Side-chain substitutions in a nanobody directed at CutA

The target was the bacterial divalent-cation tolerance protein CutA.

Target sequence: MSDVSMVFVTAGSEEEAMKIGRKLVEERLVACVNLVPGIRSVYWWKDVIQQEEEWWLIMKTKSALFGALQARIRQLHTYEVPEIVSIPIDRGLPEYLQWVLQNTVDASSGQE

Starting nanobody, numbered sequentially along the chain: EVQLVESGGGLVQAGGSLRLSCVASGISIGDDLMAWYRQPPGNERDWVATIQGSDTYYADSVKGRFTVSRDNAKNTLYLQMNSLEPEDTATYYCWDDNNNIWGQGTLVTVSS

Folding the sequences together gives this model.
Amino acid sequence: MSDVSMVFVTAGSEEEAMKIGRKLVEERLVACVNLVPGIRSVYWWKDVIQQEEEWWLIMKTKSALFGALQARIRQLHTYEVPEIVSIPIDRGLPEYLQWVLQNTVDASSGQE
Amino acid sequence: EVQLVESGGGLVQAGGSLRLSCVASGISIGDDLMAWYRQPPGNERDWVATIQGSDTYYADSVKGRFTVSRDNAKNTLYLQMNSLEPEDTATYYCWDDNNNIWGQGTLVTVSS
């Protein structure tokens, strides 16, 4: 069981996806962001099925940071209710998972 | 009438300290995810610190100098700011994630 999660976000344009992804990495709320173009989104909106082309942000971060991360994404995102979901990484290359932990902010727990 | 009201900002010389308060009304902050953000003059709103339960997280630029805490009896979130630098000059905003609300902000000016 790792302390790392993948977090997925959709954005409406490359410019928005890069703006969000870059800021999150700069703030070390995520260790990295992969931007995936060309996704097709199909969903109900006001009783009509919508079809859109979007960008998918795939992020890796410390699982404990999800709260801080989703709050920040909500503020950066132009969507009123953006898609923000996470899944825990069951296992991965140990050096990679350690890299994710080392490149994201640490908790200052009540131990202090 | 749900609101967050920040206070405690002002003018301080570099190296000084300030404690910001964020008093919630109309809601109980309990164990809510709460955070401080700041907006330097002419710049975007940046993440400063987050509290979630007993865990706290800090941006690199403030780690070791700032401490976020809360007092549930007073329904208040605090930000203790020590060793202030001119780069800390900003309007500081309180955020409560569970209720999706911001305070009005309190201005901190750090002079050299």

All structures and effects described here came from computation, and none was measured experimentally.

The first step combined Q52R and Y57L in the nanobody's CDR2. Q52 had grazed target A64 and G67, while Y57 had hydrogen-bonded to the A64 backbone and rested against A64, L65, V105, D106 and A107. Predicted affinity fell steeply, and the starting design remained the reference. No reliable binding pose emerged. Leucine may have covered the tyrosine's broad site poorly, although the bulky, charged arginine could also have been responsible.

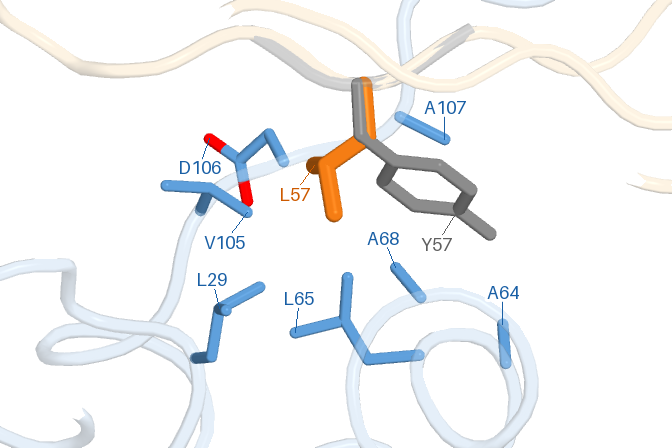
Y57L beside target A64, L65 and V105 to A107, with the old side chain gray, the new one orange and target residues blue. Here and below, any dashes link polar atoms that lie close in one sampled model; the text follows the consensus of the predictions, so the two can differ.

The next substitution was T56I. This CDR2 threonine had made two hydrogen bonds to the backbone of target S108, one through its own main chain. The variant was predicted to bind better and became the reference. Isoleucine kept the main-chain bond, gave up the other and lay against target G110. A nonpolar side chain apparently suited this loop better than a hydroxyl.

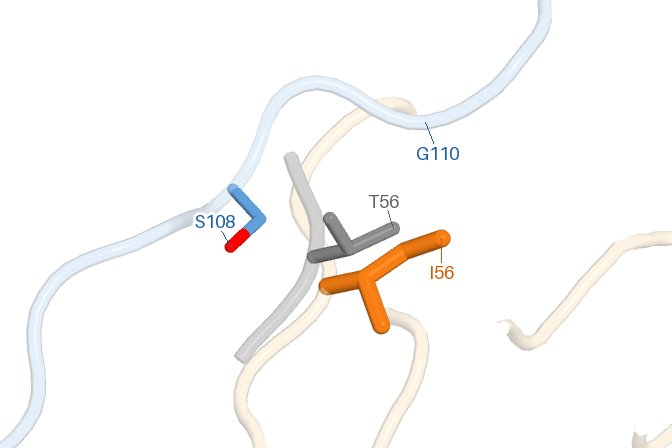
T56I with target S108 and G110.

S54P and I56G were then introduced together. Binder S54 had only brushed target S108 and G110, whereas I56 had bonded to S108 and leaned on G110. The pair was expected to reduce affinity and was dropped. P54 made a main-chain bond to G110 and G56 kept the one to S108, but the isoleucine's packing vanished, as did the contact of binder W47 with target V105. Glycine may have loosened the strand, or proline may have strained it.

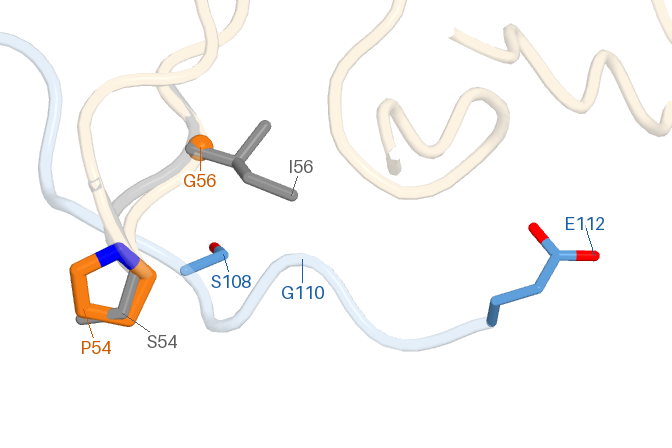
I56G and S54P near target S108, G110 and E112.

The fourth step comprised I56T, Y57L and D97A. Binder I56 and Y57 had held the target's C-terminal loop, and D97, in CDR3, had touched target A71, hydrogen-bonded to Q70 and the R74 backbone, and formed a salt bridge with R74. This variant was predicted to bind far worse, so the reference stood. The nanobody adopted a different pose, with L57 against target R28, A97 against A68 and T56 lacking a stable partner. Weakening several anchors at once probably undid the original arrangement.

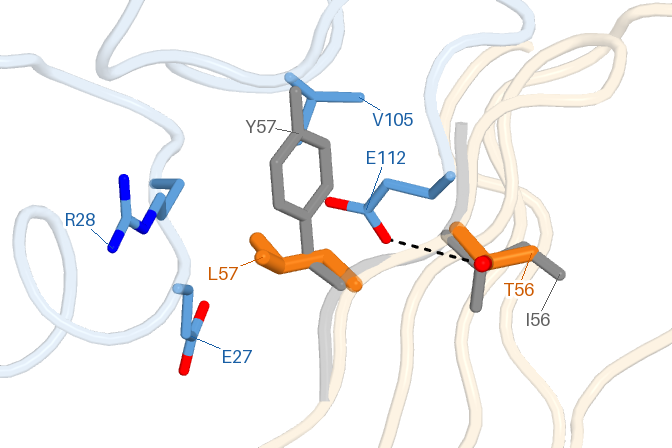
Y57L and I56T with target E27, R28, V105 and E112.

D55I, Y57F and D97Q followed. Binder D55 had rested on target A107, Y57 had bonded to the A64 backbone, and D97 had paired with R74. Predicted affinity was essentially unchanged, and the substitutions were not kept. F57 covered the tyrosine's site without the hydrogen bond, I55 skimmed A107 and S108, and Q97 retained only the bond to Q70. Either the tyrosine hydroxyl and the salt bridge were dispensable, or gains and losses cancelled.

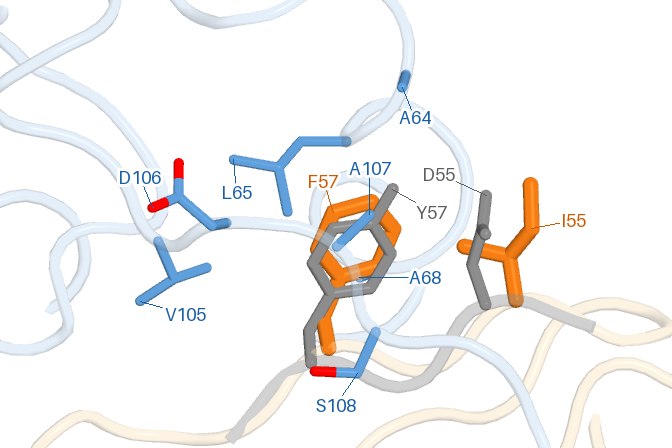
Y57F and D55I beside target A64, L65 and V105 to S108.

The sixth step paired Q52D with Y57F. Binder Q52 had lightly touched target A64, G67 and A68, and Y57 had bonded to A64 while packing on L65 and V105 to A107. Predicted affinity rose, giving a new reference. F57 packed against all five residues of that site, D52 only grazed G67, and binder W95 lost its contact with target Q75. A purely nonpolar ring may have suited this largely hydrophobic patch, but the shorter residue at 52 could equally have helped.

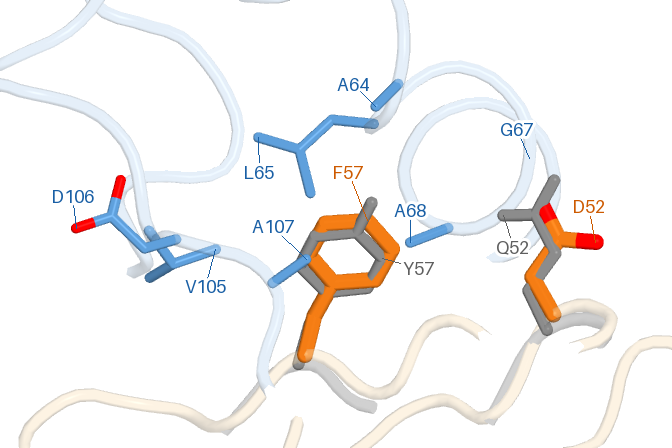
Y57F and Q52D among target A64, L65, G67, A68 and V105 to A107.

L33A was tested alone, in CDR1, where the leucine had lain against target G67. It was expected to reduce affinity greatly and was discarded. Alanine made no lasting contact. Glycine leaves a helix surface exposed, and the binder probably needed a side chain long enough to reach it.

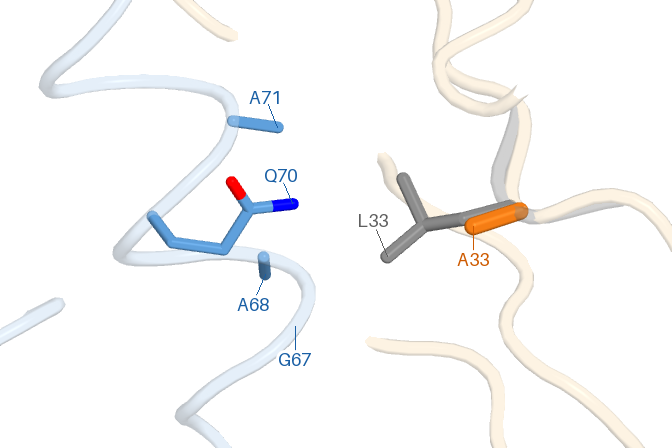
L33A facing target G67, A68, Q70 and A71.

I56V removed one carbon from the residue that had bonded to target S108 and packed on G110. Predicted affinity held level, and the reference kept isoleucine. Valine preserved the main-chain bond but not the G110 contact. That contact was therefore unlikely to explain the earlier gain from T56I, which may have owed more to nonpolar character itself.

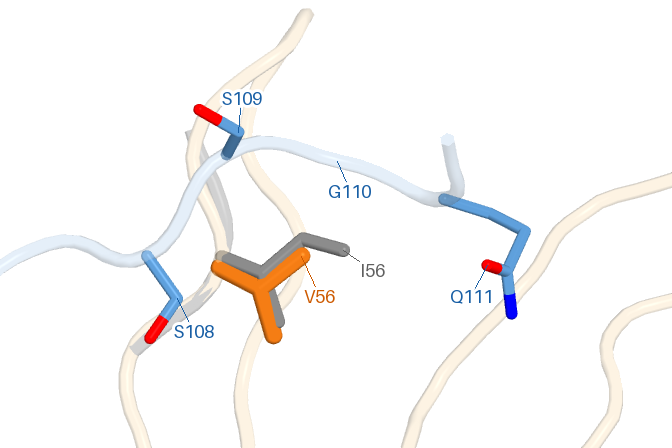
I56V alongside target S108 to Q111.

The ninth step introduced S54K, D55Y and N100P. Binder S54 had made a main-chain bond with target G110, D55 had touched A107, and N100, in CDR3, had rested on R74. The combination was expected to enhance affinity and became the reference. Each new residue kept its predecessor's contact, and binder W95 regained target Q75. The contacts did little to explain the gain. Proline may have stiffened CDR3, or a more positive CDR2 may have suited a target loop bearing D106 and E112.

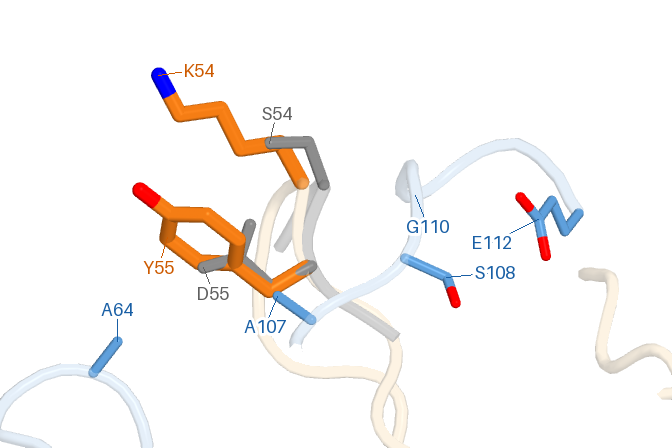
S54K and D55Y near target A64, A107, S108, G110 and E112.

D52H, Y55K and F57D came next. Binder D52 had been in faint contact with target G67, Y55 had lain on A107, and F57 had filled the site between A64, L65 and V105 to A107. Predicted affinity dropped sharply, leaving the reference in place. No dependable pose was found. A carboxylate on a nonpolar patch, close to target D106, was a plausible cause, though the other substitutions may have contributed.

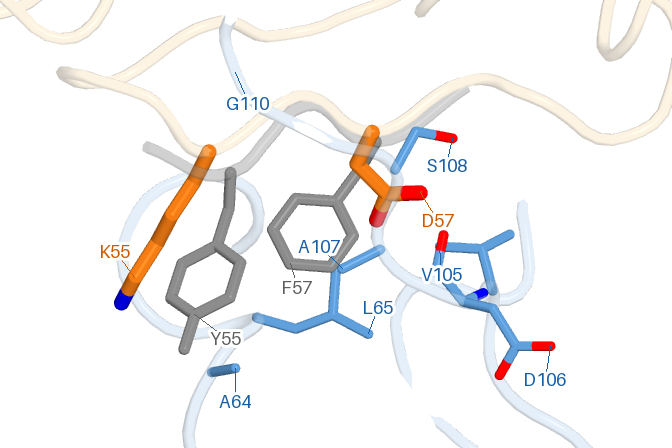
F57D and Y55K with target A64, L65, V105 to S108 and G110.

Another step joined D52H to D97Y. Binder D52 had grazed target G67, and D97 had bonded to Q70 and to both the backbone and the charged group of R74. The variant was predicted to bind much worse and was set aside. H52 had no steady partner. Y97 kept a bond to Q70 and packed on Q70, A71 and R74, while binder W95 gained A71. The added packing did not rescue the design, perhaps because a ring fitted poorly at 52, at 97 or at both.

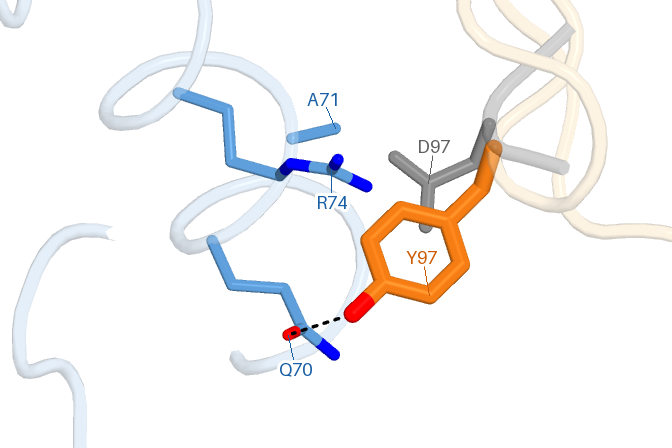
D97Y against target Q70, A71 and R74.

The twelfth step combined F57L, D97W and P100W. Binder F57 had occupied the patch around target L65 and V105, while D97 and P100 had both engaged R74. A large fall in predicted affinity left the reference unchanged. The complex could not be modelled with confidence. Two tryptophans may have crowded the target helix while leucine underfilled the phenylalanine's site.

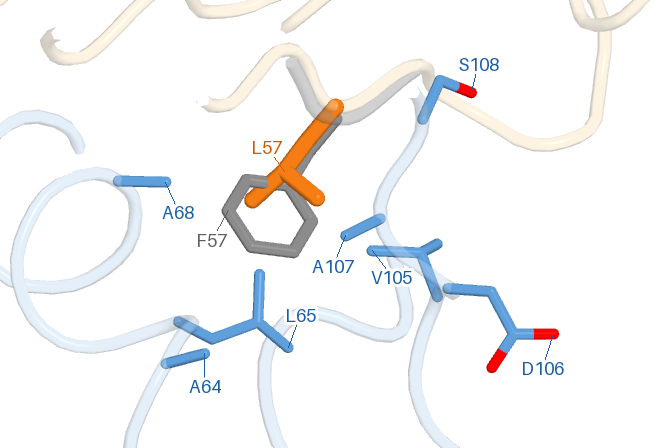
F57L beside target A64, L65, A68 and V105 to S108.

F57L was also tried with W95F and P100L. Besides the hydrophobic contacts of F57, this affected binder W95, which had rested on target Q75, and P100, which had rested on R74. These substitutions were expected to reduce affinity severely and were not adopted. Again no reliable pose resulted. Leucine at 57 had now accompanied a large predicted loss in four different combinations, suggesting a need for an aromatic ring, although it was never tested alone.

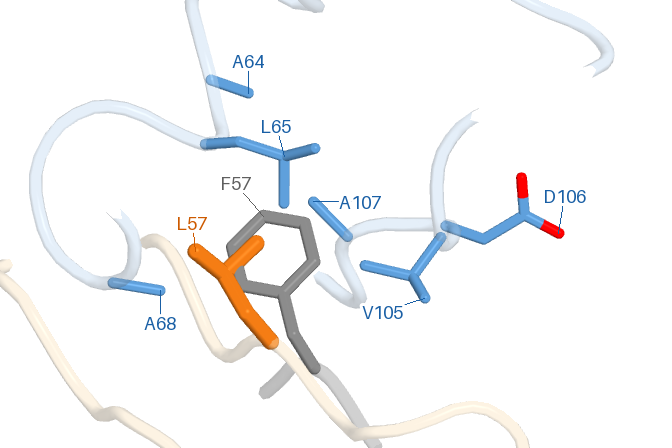
F57L with target A64, L65, A68 and V105 to A107.

L33Y and I56Y replaced the binder residues that had packed on target G67 and G110, respectively. Predicted affinity fell far below that of the reference, which was retained. Y33 still touched G67, and Y56 kept the main-chain bond to S108 while packing there instead of on G110. Binder W47 lost target R72. One or both rings may have been too bulky for the surfaces to seat closely.

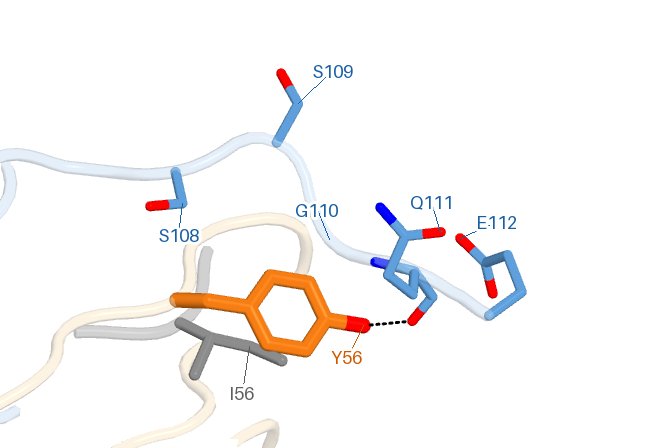
I56Y along target S108 to E112.

T50V exchanged a hydroxyl for a methyl group on the CDR2 residue that had touched target A68. This variant was predicted to bind worse and was not carried forward. Valine still met A68, but binder W47 lost target R72 and binder Y55 lost A107. Because the two side chains are nearly the same shape, the hydroxyl may have helped to position neighboring binder residues.

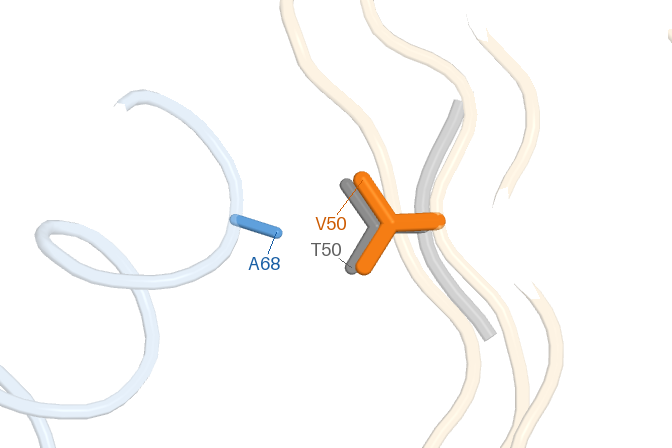
T50V opposite target A68.

The sixteenth step brought together Y55L, I56L and P100Q, at binder positions that had packed on target A107, G110 and R74, respectively. Predicted affinity stayed about the same, as did the reference. L55 made only glancing contacts, L56 kept the main-chain bond and packed on S108 and S109, and Q100 still met R74. Binder K63 gained a salt bridge with target D106 and binder D97 gained A71, but lost its bond to the R74 backbone. Binder W47 and Y58 lost target R72 and S108, respectively. These shifts appeared to balance.

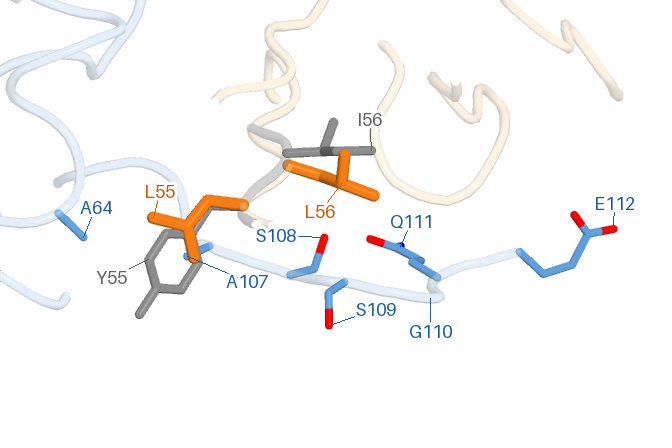
I56L and Y55L near target A64 and A107 to E112.

The best design overall came from the ninth step and carried Q52D, S54K, D55Y, T56I, Y57F and N100P. It was predicted to bind far better than the starting nanobody, through a confidently modelled interface.

Final sequence: EVQLVESGGGLVQAGGSLRLSCVASGISIGDDLMAWYRQPPGNERDWVATIDGKYIFYADSVKGRFTVSRDNAKNTLYLQMNSLEPEDTATYYCWDDNNPIWGQGTLVTVSS

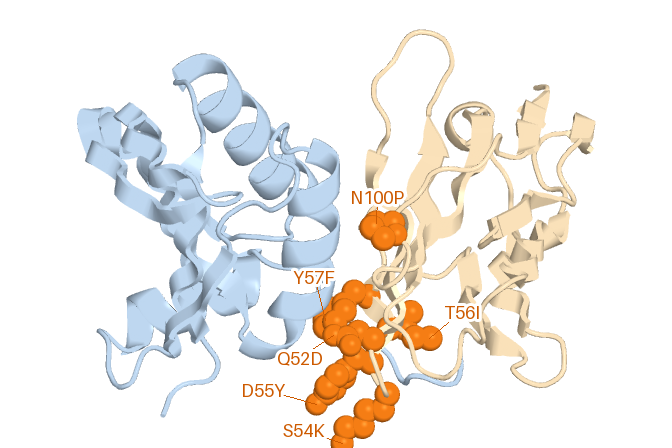
The whole final complex, with the target pale blue, the binder pale orange and the side chains that differ from the start as orange spheres.

Against CutA, the predictions favored an aromatic ring at binder position 57, covering target A64, L65 and V105 to A107, and leucine at 33, reaching G67. They favored a medium-sized aliphatic residue at 56, threonine over valine at 50, and main-chain bonds from 54 and 56 to target G110 and S108. The best design had aspartate at 52 and 97, the latter engaging target Q70 and R74, though glutamine at 97 was tolerated in one combination. Positions 55 and 100 appeared more permissive.

The framework supplied further contacts that were never varied. Binder Y37 and W102 met target Q75, R45 bonded to R72, W47 lay across E27, L29, R72 and V105, and D46 and D60 formed salt bridges with K23 and R28. The predictions argued most directly against alanine at 33 and valine at 50. On the evidence of combined substitutions only, they also disfavored leucine or aspartate at 57, glycine at 56, histidine or arginine at 52, and large rings at 33, 56 or 97.